Reshaping a minibinder against a bacterial ATPase

The surface this binder covers is made mostly of helices and loops, with a little strand, and mixes oily, polar and charged side chains. It belongs to an ATPase from a Bacteroidota bacterium, and the sequence shown may be just one domain of that protein. All structures and outcomes here are computed predictions, not laboratory measurements.

Target: MGTIKQEHFIKAPAEDIYNALVNPFAIELWSGYPARMSEEEGSEFEIWEGDIAGRNLKFEKNRMIQQEWYFGEQEESSVVTIWLYKEKKGTRIKLEHTHVPDSEMEEMEKGWKRYYFDALKHYFEE

Starting binder: MSEILIRLLREFSSPEALLAYLKSTGSSPEAREAIRAVLRVLERRERFLEQRREFRRRRRRRR

Here is the predicted structure of the unmutated complex.
Amino acid sequence: MGTIKQEHFIKAPAEDIYNALVNPFAIELWSGYPARMSEEEGSEFEIWEGDIAGRNLKFEKNRMIQQEWYFGEQEESSVVTIWLYKEKKGTRIKLEHTHVPDSEMEEMEKGWKRYYFDALKHYFEE
Amino acid sequence: MSEILIRLLREFSSPEALLAYLKSTGSSPEAREAIRAVLRVLERRERFLEQRREFRRRRRRRR
């Protein structure tokens, strides 16, 4: 199992980026698919037709979101943490995704960039 | 995506409610662009539901 760490920058306020991650209508707008999501600790979520599914663990309003992502049977929970840092011209975003199965590492690393953060960036900047 | 639409998403989580609000508040170019974006979402939602009936996949829940 491995850990993915990425950093991204989006020209949008942190408040808007945070809302785009927890509001299911906003997720539908940037992802292209209906989503099940709520800003409640312990709630389950699904995005991209259930290709990504999991449970919300912790929220810090406009600053941090933490989720367990399901990979089937695993001894260790796979945990995604997204931090938002407000800057003058936008928001710096730090991603940490722990306990990713080794067989999924390359595809997940590319997917975070290509399908998740590039979509989110397009949503705010284009 | 329209800055107006993005900011209104802080107050609306339903495309139907946001559409009704936008139609009631004016005809500005920004409002018309937002209306078009919401209509696109509703059209995609309909197509997504059609495709989902044909096949689906999900990650298994961890125990």

The starting binder has 63 residues and no reliably modelled position on the target. Each candidate is made from the running best and compared with it. Mutations always refer to the binder, and their contact partners to the target.

1. What does S2N do? It swaps one small polar residue for another in the binder's opening loop, where no contacts can yet be assigned. Result: Predicted affinity is lower, and the starting design remains the running best. The candidate also lacks a dependable pose, so contacts offer no explanation.

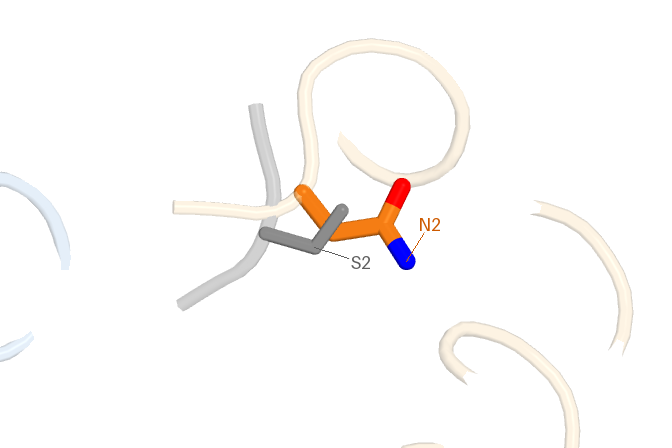
S2N, with no target residue near enough to draw; close-ups show the old side chain in gray, the new one in orange and target residues in blue. These views use one predicted model apiece and draw its polar contacts as dashes; the description keeps to bonds found in a majority of the models.

2. How does R59E fare? It reverses a charge in the binder's arginine-rich tail, at a position with no known partners. Result: The candidate is expected to be a stronger binder and becomes the running best. The complex now takes a defined pose, although E59 makes no lasting target contact. Trimming the tail's dense positive charge may help indirectly, but the contacts do not show how.

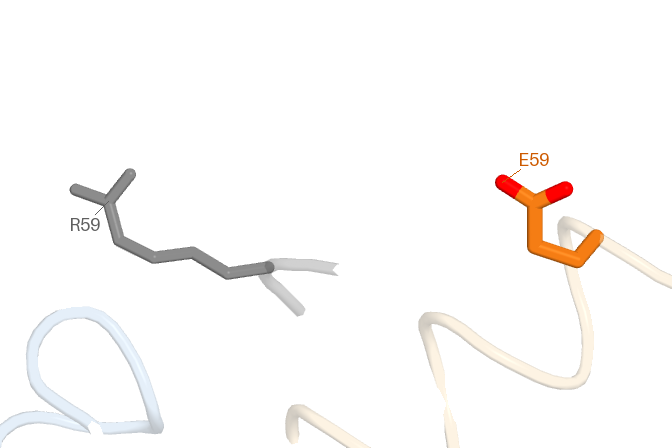
R59E, with no target residue within drawing range.

3. What happens with L5K/F48Y? In the binder's first helix, L5 rests on target L29, while F48 in the third helix lies against target P34 and E49. Result: Predicted affinity is much lower, and the pose becomes uncertain. A charged lysine may suit an oily contact poorly, or tyrosine's hydroxyl may not fit, but the paired mutations cannot be judged separately.

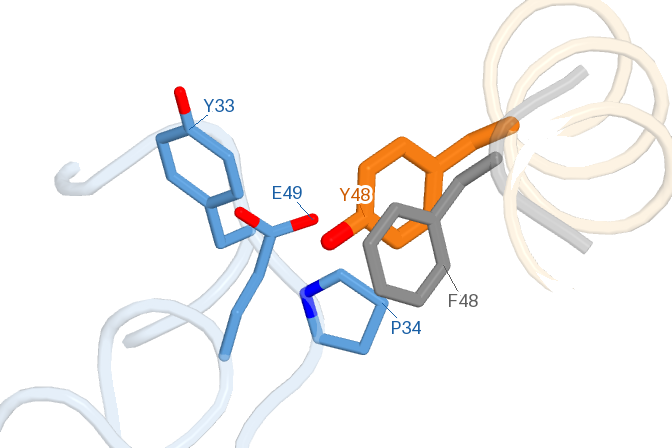
F48Y beside target Y33, P34 and E49.

4. What is the effect of R45N? The third-helix arginine lies along target E28 and forms a salt bridge with it. Result: This candidate is expected to be a far weaker binder, with no settled placement. Asparagine is short and neutral, so it probably cannot replace either the packing or the charge pairing.

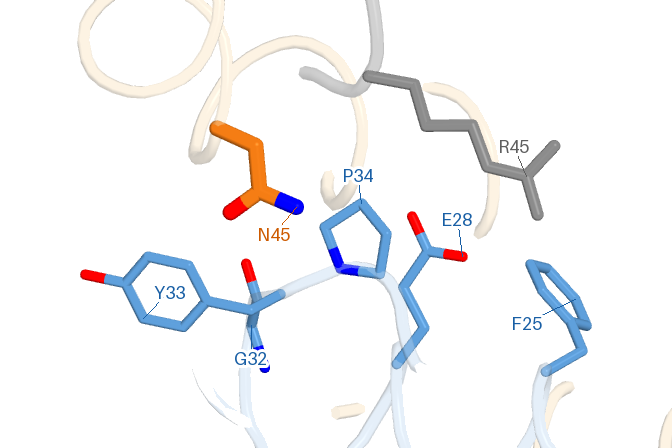
R45N with target F25, E28, G32, Y33 and P34.

5. What does R62W bring? It puts a large aromatic ring in the tail, replacing an arginine with no consistent target partner. Result: Predicted affinity is higher, and R62W joins R59E in the running best. The tryptophan nestles among target W48, I52, W69, M108, G111, W112, Y115 and Y116. This pocket is largely aromatic and hydrophobic, so burying a broad ring there likely gives the tail an anchor.

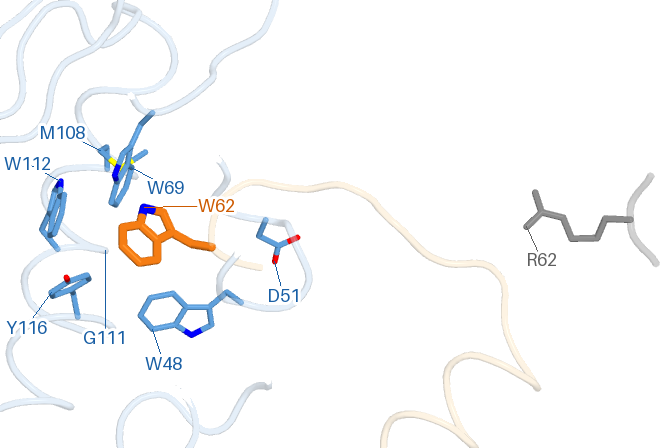
R62W among target W48, D51, W69, M108, G111, W112 and Y116.

6. How does R45Q/W62A compare? Binder R45 touches target P34 and E28, with a salt bridge to the latter, and W62 fills the aromatic pocket. Result: A much weaker binder is expected, and the model cannot place it reliably. Glutamine removes the charge and alanine removes the ring. Either could hurt, and their shares are unknown.

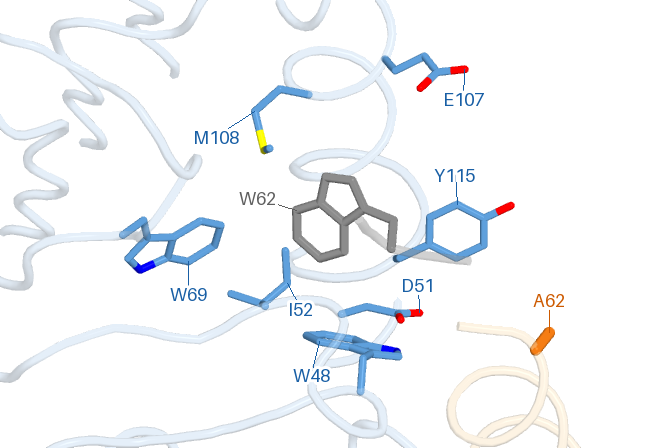
W62A with target W48, D51, I52, W69, M108 and Y115.

7. What if the aromatic residue moves one place along, through W62R/R63Y? Binder W62 occupies the pocket, and the backbone of R63 hydrogen-bonds to target D51. Result: Predicted affinity is lower. Neither new residue keeps a stable target contact, and a salt bridge from binder R52 to target E49 disappears. The terminal tyrosine apparently does not stand in for the buried tryptophan.

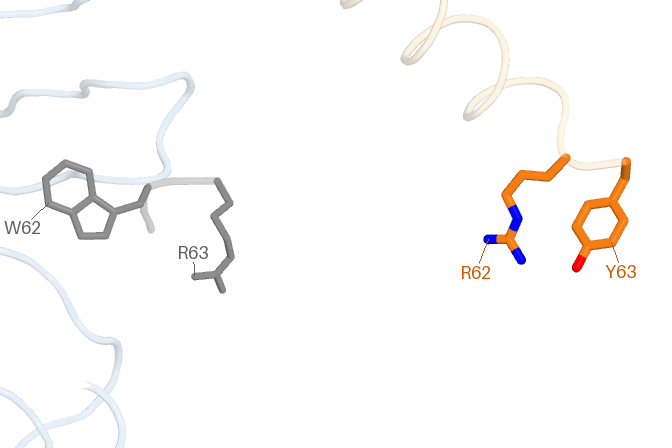
W62R/R63Y, with no target residue close enough to appear.

8. What comes of F12M/R61P? In the loop after the first helix, the backbone of F12 hydrogen-bonds to target N23. In the tail, R61 touches target F71 and hydrogen-bonds to the backbone of D51. Result: The candidate is expected to be a far stronger binder, and both mutations enter the running best. M12 keeps the bond to N23, while P61 sits against target Y33, W48 and D51. Binder R44 gains a hydrogen bond to the backbone of target E28, and R60 a salt bridge with D51. Proline may stiffen the tail beside W62, although neither mutation is tested alone.

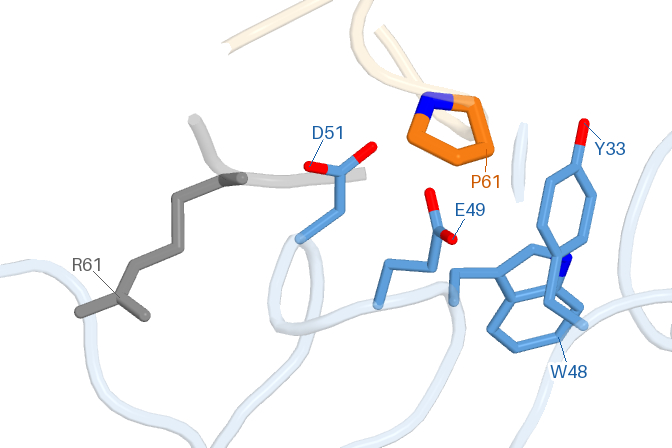
R61P next to target Y33, W48, E49 and D51.

9. What does L9G change? This first-helix leucine presses against target F25 and A26, and its backbone hydrogen-bonds to N19 and N23. Result: Predicted affinity is far lower, and no dependable pose remains. Glycine has the same backbone groups, but it gives up the hydrophobic packing and may loosen the helix that positions them.

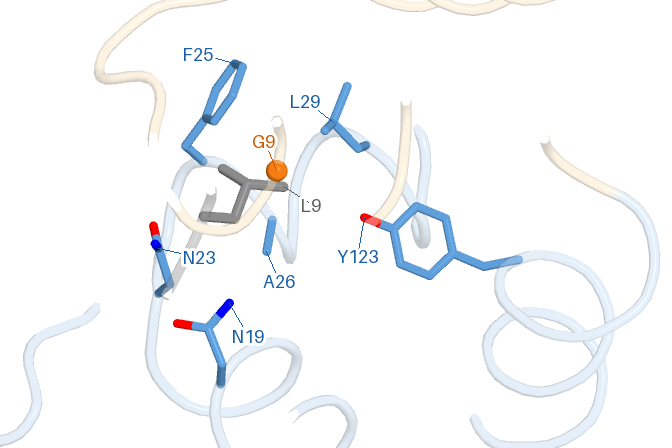
L9G with target N19, N23, F25, A26, L29 and Y123.

10. How does I6M perform? The isoleucine, also in the first helix, meets target D16, Y123 and F124. Result: The model expects a much weaker binder and leaves its position unresolved. Methionine is hydrophobic too, so shape is the likelier issue: a long, flexible chain may fit here less snugly than a compact, branched one.

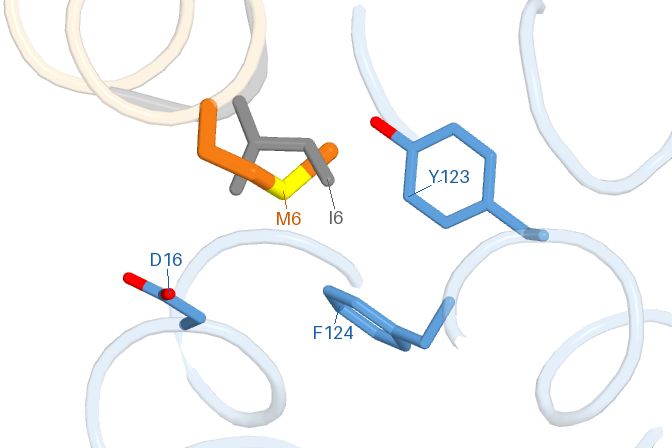
I6M near target D16, Y123 and F124.

11. What follows from F48V? In the running best, this third-helix ring lies on target Y33 and P34. Result: Predicted affinity drops sharply, and the pose is no longer clear. Valine probably lacks the reach and the flat face to cover these loop residues, and it is also less favorable in a helix.

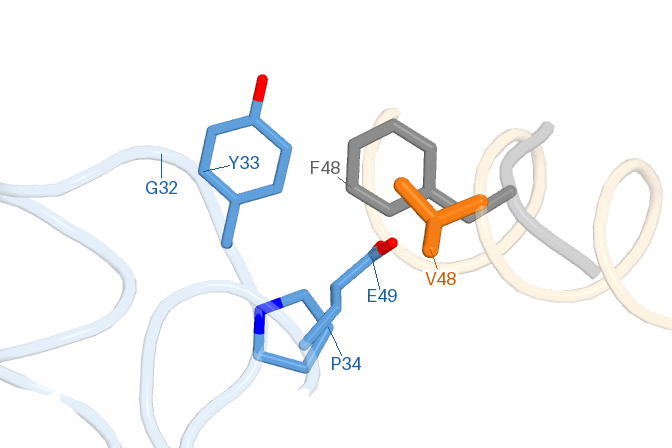
F48V alongside target G32, Y33, P34 and E49.

12. What about M1P/L9G? Binder M1 touches target L29 and Y123 and shares a backbone-to-backbone hydrogen bond with Y123. L9 contacts target F25 and A26, with its backbone bonded to N19 and N23. Result: The pair is expected to make a far weaker binder, without a reliable placement. L9G alone already gives such an outcome, so little can be learned about M1P.

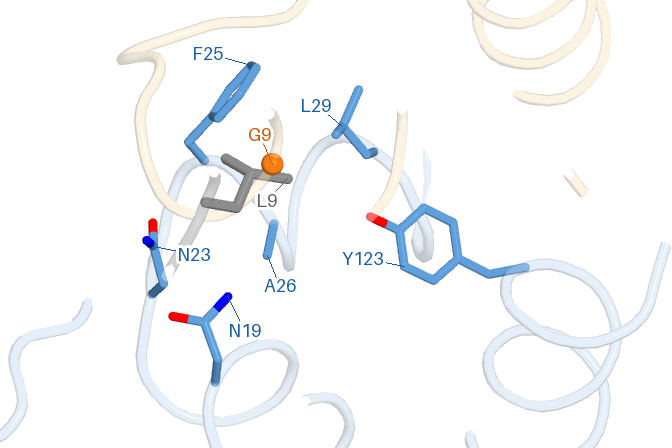
L9G amid target N19, N23, F25, A26, L29 and Y123.

13. How does M1P/F48V turn out? It alters both M1, which meets target L29 and Y123, and F48, which covers target Y33 and P34. Result: Predicted affinity is much lower, though a pose survives. P1 still touches Y123 but loses L29 and the backbone hydrogen bond. V48 only grazes target E49, and binder I6 loses contact with Y123. Packing thins at both sites, yet F48V is costly by itself, leaving the role of M1P open.

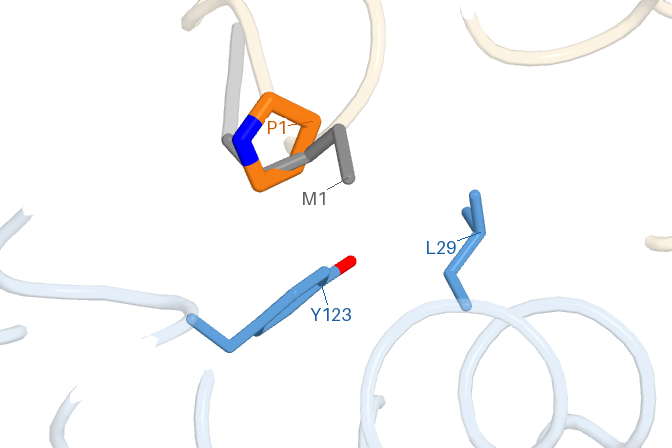
M1P beside target L29 and Y123.

14. What is the outcome of L18A? The leucine extends from the binder's second helix to target F25. Result: A far weaker binder is expected, and its placement is uncertain. Binder L9, P15, V38 and V41 also surround F25 in the running best, so alanine plausibly leaves a gap in this hydrophobic cradle. It may also disturb packing between the binder's helices.

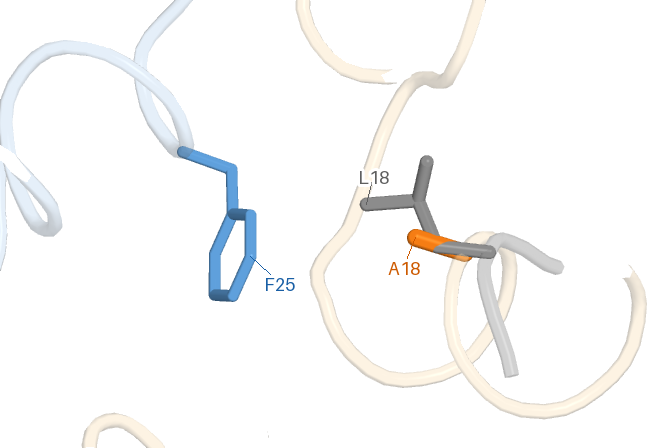
L18A facing target F25.

15. What happens when L9G/R45A is tried? L9 lies on target F25 and A26 and bonds through its backbone to N19 and N23, while R45 forms the salt bridge with E28. Result: Predicted affinity falls steeply, with no trustworthy pose. Both side chains are cut back, but L9G suffices for a large loss, so the alanine's contribution is hidden.

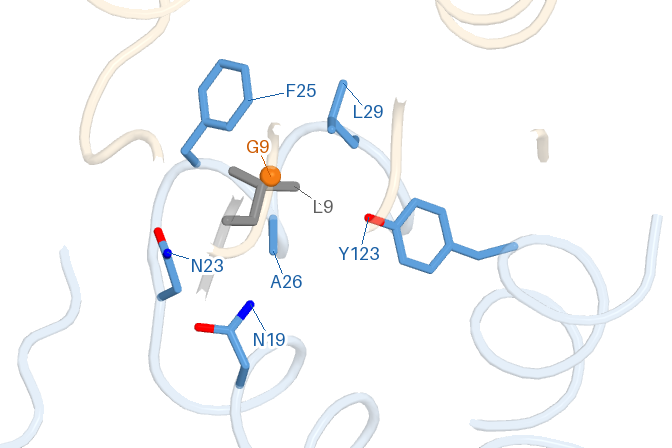
L9G shown with target N19, N23, F25, A26, L29 and Y123.

16. And R45A alone? It puts a methyl group in place of the arginine side chain that lies along target E28 and pairs with its charge. Result: This too is expected to be a much weaker binder that the model cannot position. Alanine suits helices, so the lost interaction with E28 is a likelier cause than a disrupted helix.

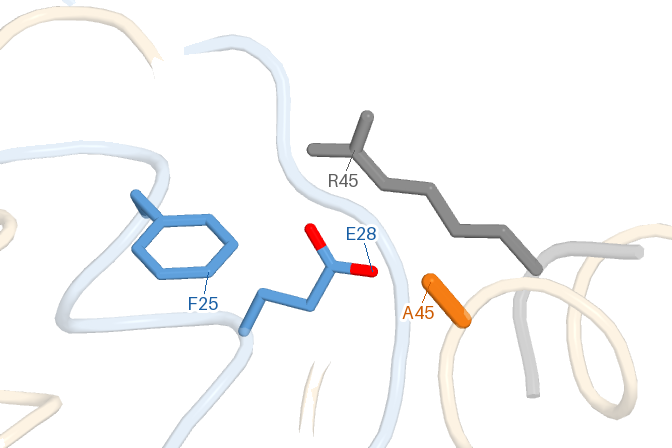
R45A near target F25 and E28.

17. What does R45K do? It offers a different positive side chain at the salt bridge to target E28. Result: Predicted affinity is far lower, and the pose is unresolved. Charge alone appears insufficient. Together with the asparagine and alanine candidates, this suggests a need for arginine's reach and its flat guanidinium group, which can hydrogen-bond to both oxygens of a carboxylate.

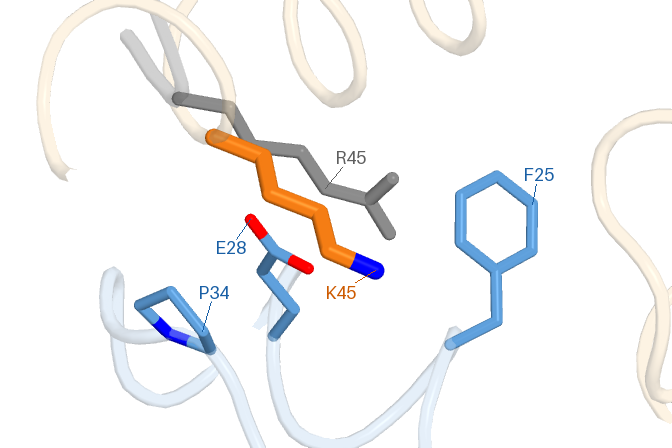
R45K with target F25, E28 and P34.

18. How does L9Y fare? A larger, aromatic side chain replaces the leucine that meets target F25 and A26 and whose backbone bonds to N19 and N23. Result: The candidate is expected to be a far weaker binder, with no firm placement. Since glycine also does poorly, the site seems to select for size, with tyrosine probably crowding it or burying an unpaired hydroxyl.

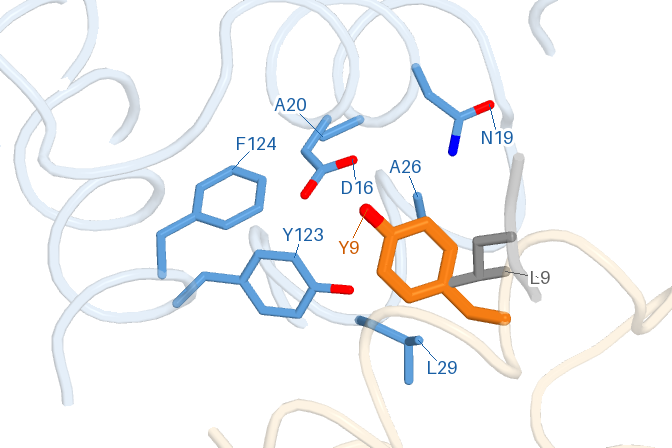
L9Y among target D16, N19, A20, A26, L29, Y123 and F124.

The overall best is candidate 8, carrying F12M/R59E/R61P/W62 as its new residues, the last introduced by R62W. Its interface is modelled with confidence, and its predicted affinity is far higher than that of the starting design.

Final binder: MSEILIRLLREMSSPEALLAYLKSTGSSPEAREAIRAVLRVLERRERFLEQRREFRRRERPWR

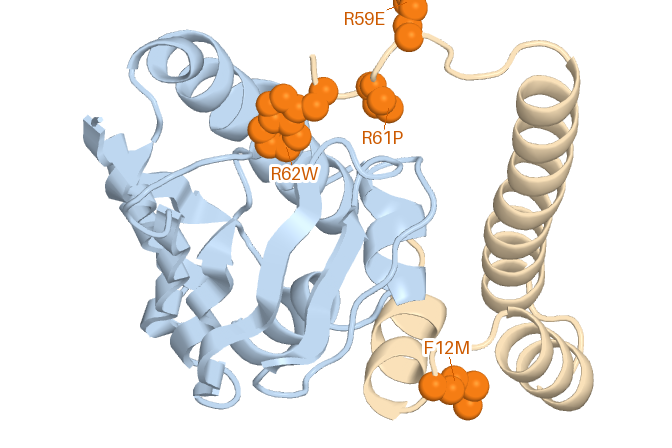
The final complex, with the target in pale blue, the binder in pale orange and side chains that differ from the start as orange spheres.

What does this target want from a binder? The predictions favor close hydrophobic packing on its helical face: leucines at binder positions 9 and 18 against target F25, and isoleucine at 6 against Y123 and F124. From the third helix, they favor arginine at 45 for target E28 and a phenylalanine ring at 48 over Y33 and P34. In the tail, they favor tryptophan at 62 in the aromatic pocket and glutamate over arginine at 59. Proline at 61 and methionine at 12 are supported only as a pair.

Binder M1 and L5 also cover target L29, R10 forms salt bridges with E15 and D16, and R60 with D51, although none is tested alone. The predictions argue against shrinking positions 9, 18 or 48, placing tyrosine at 9, or giving up the ring at 62. Even the mild-looking mutations I6M and R45K are expected to give much weaker binders, which suggests that side-chain shape matters here as well as charge and hydrophobicity.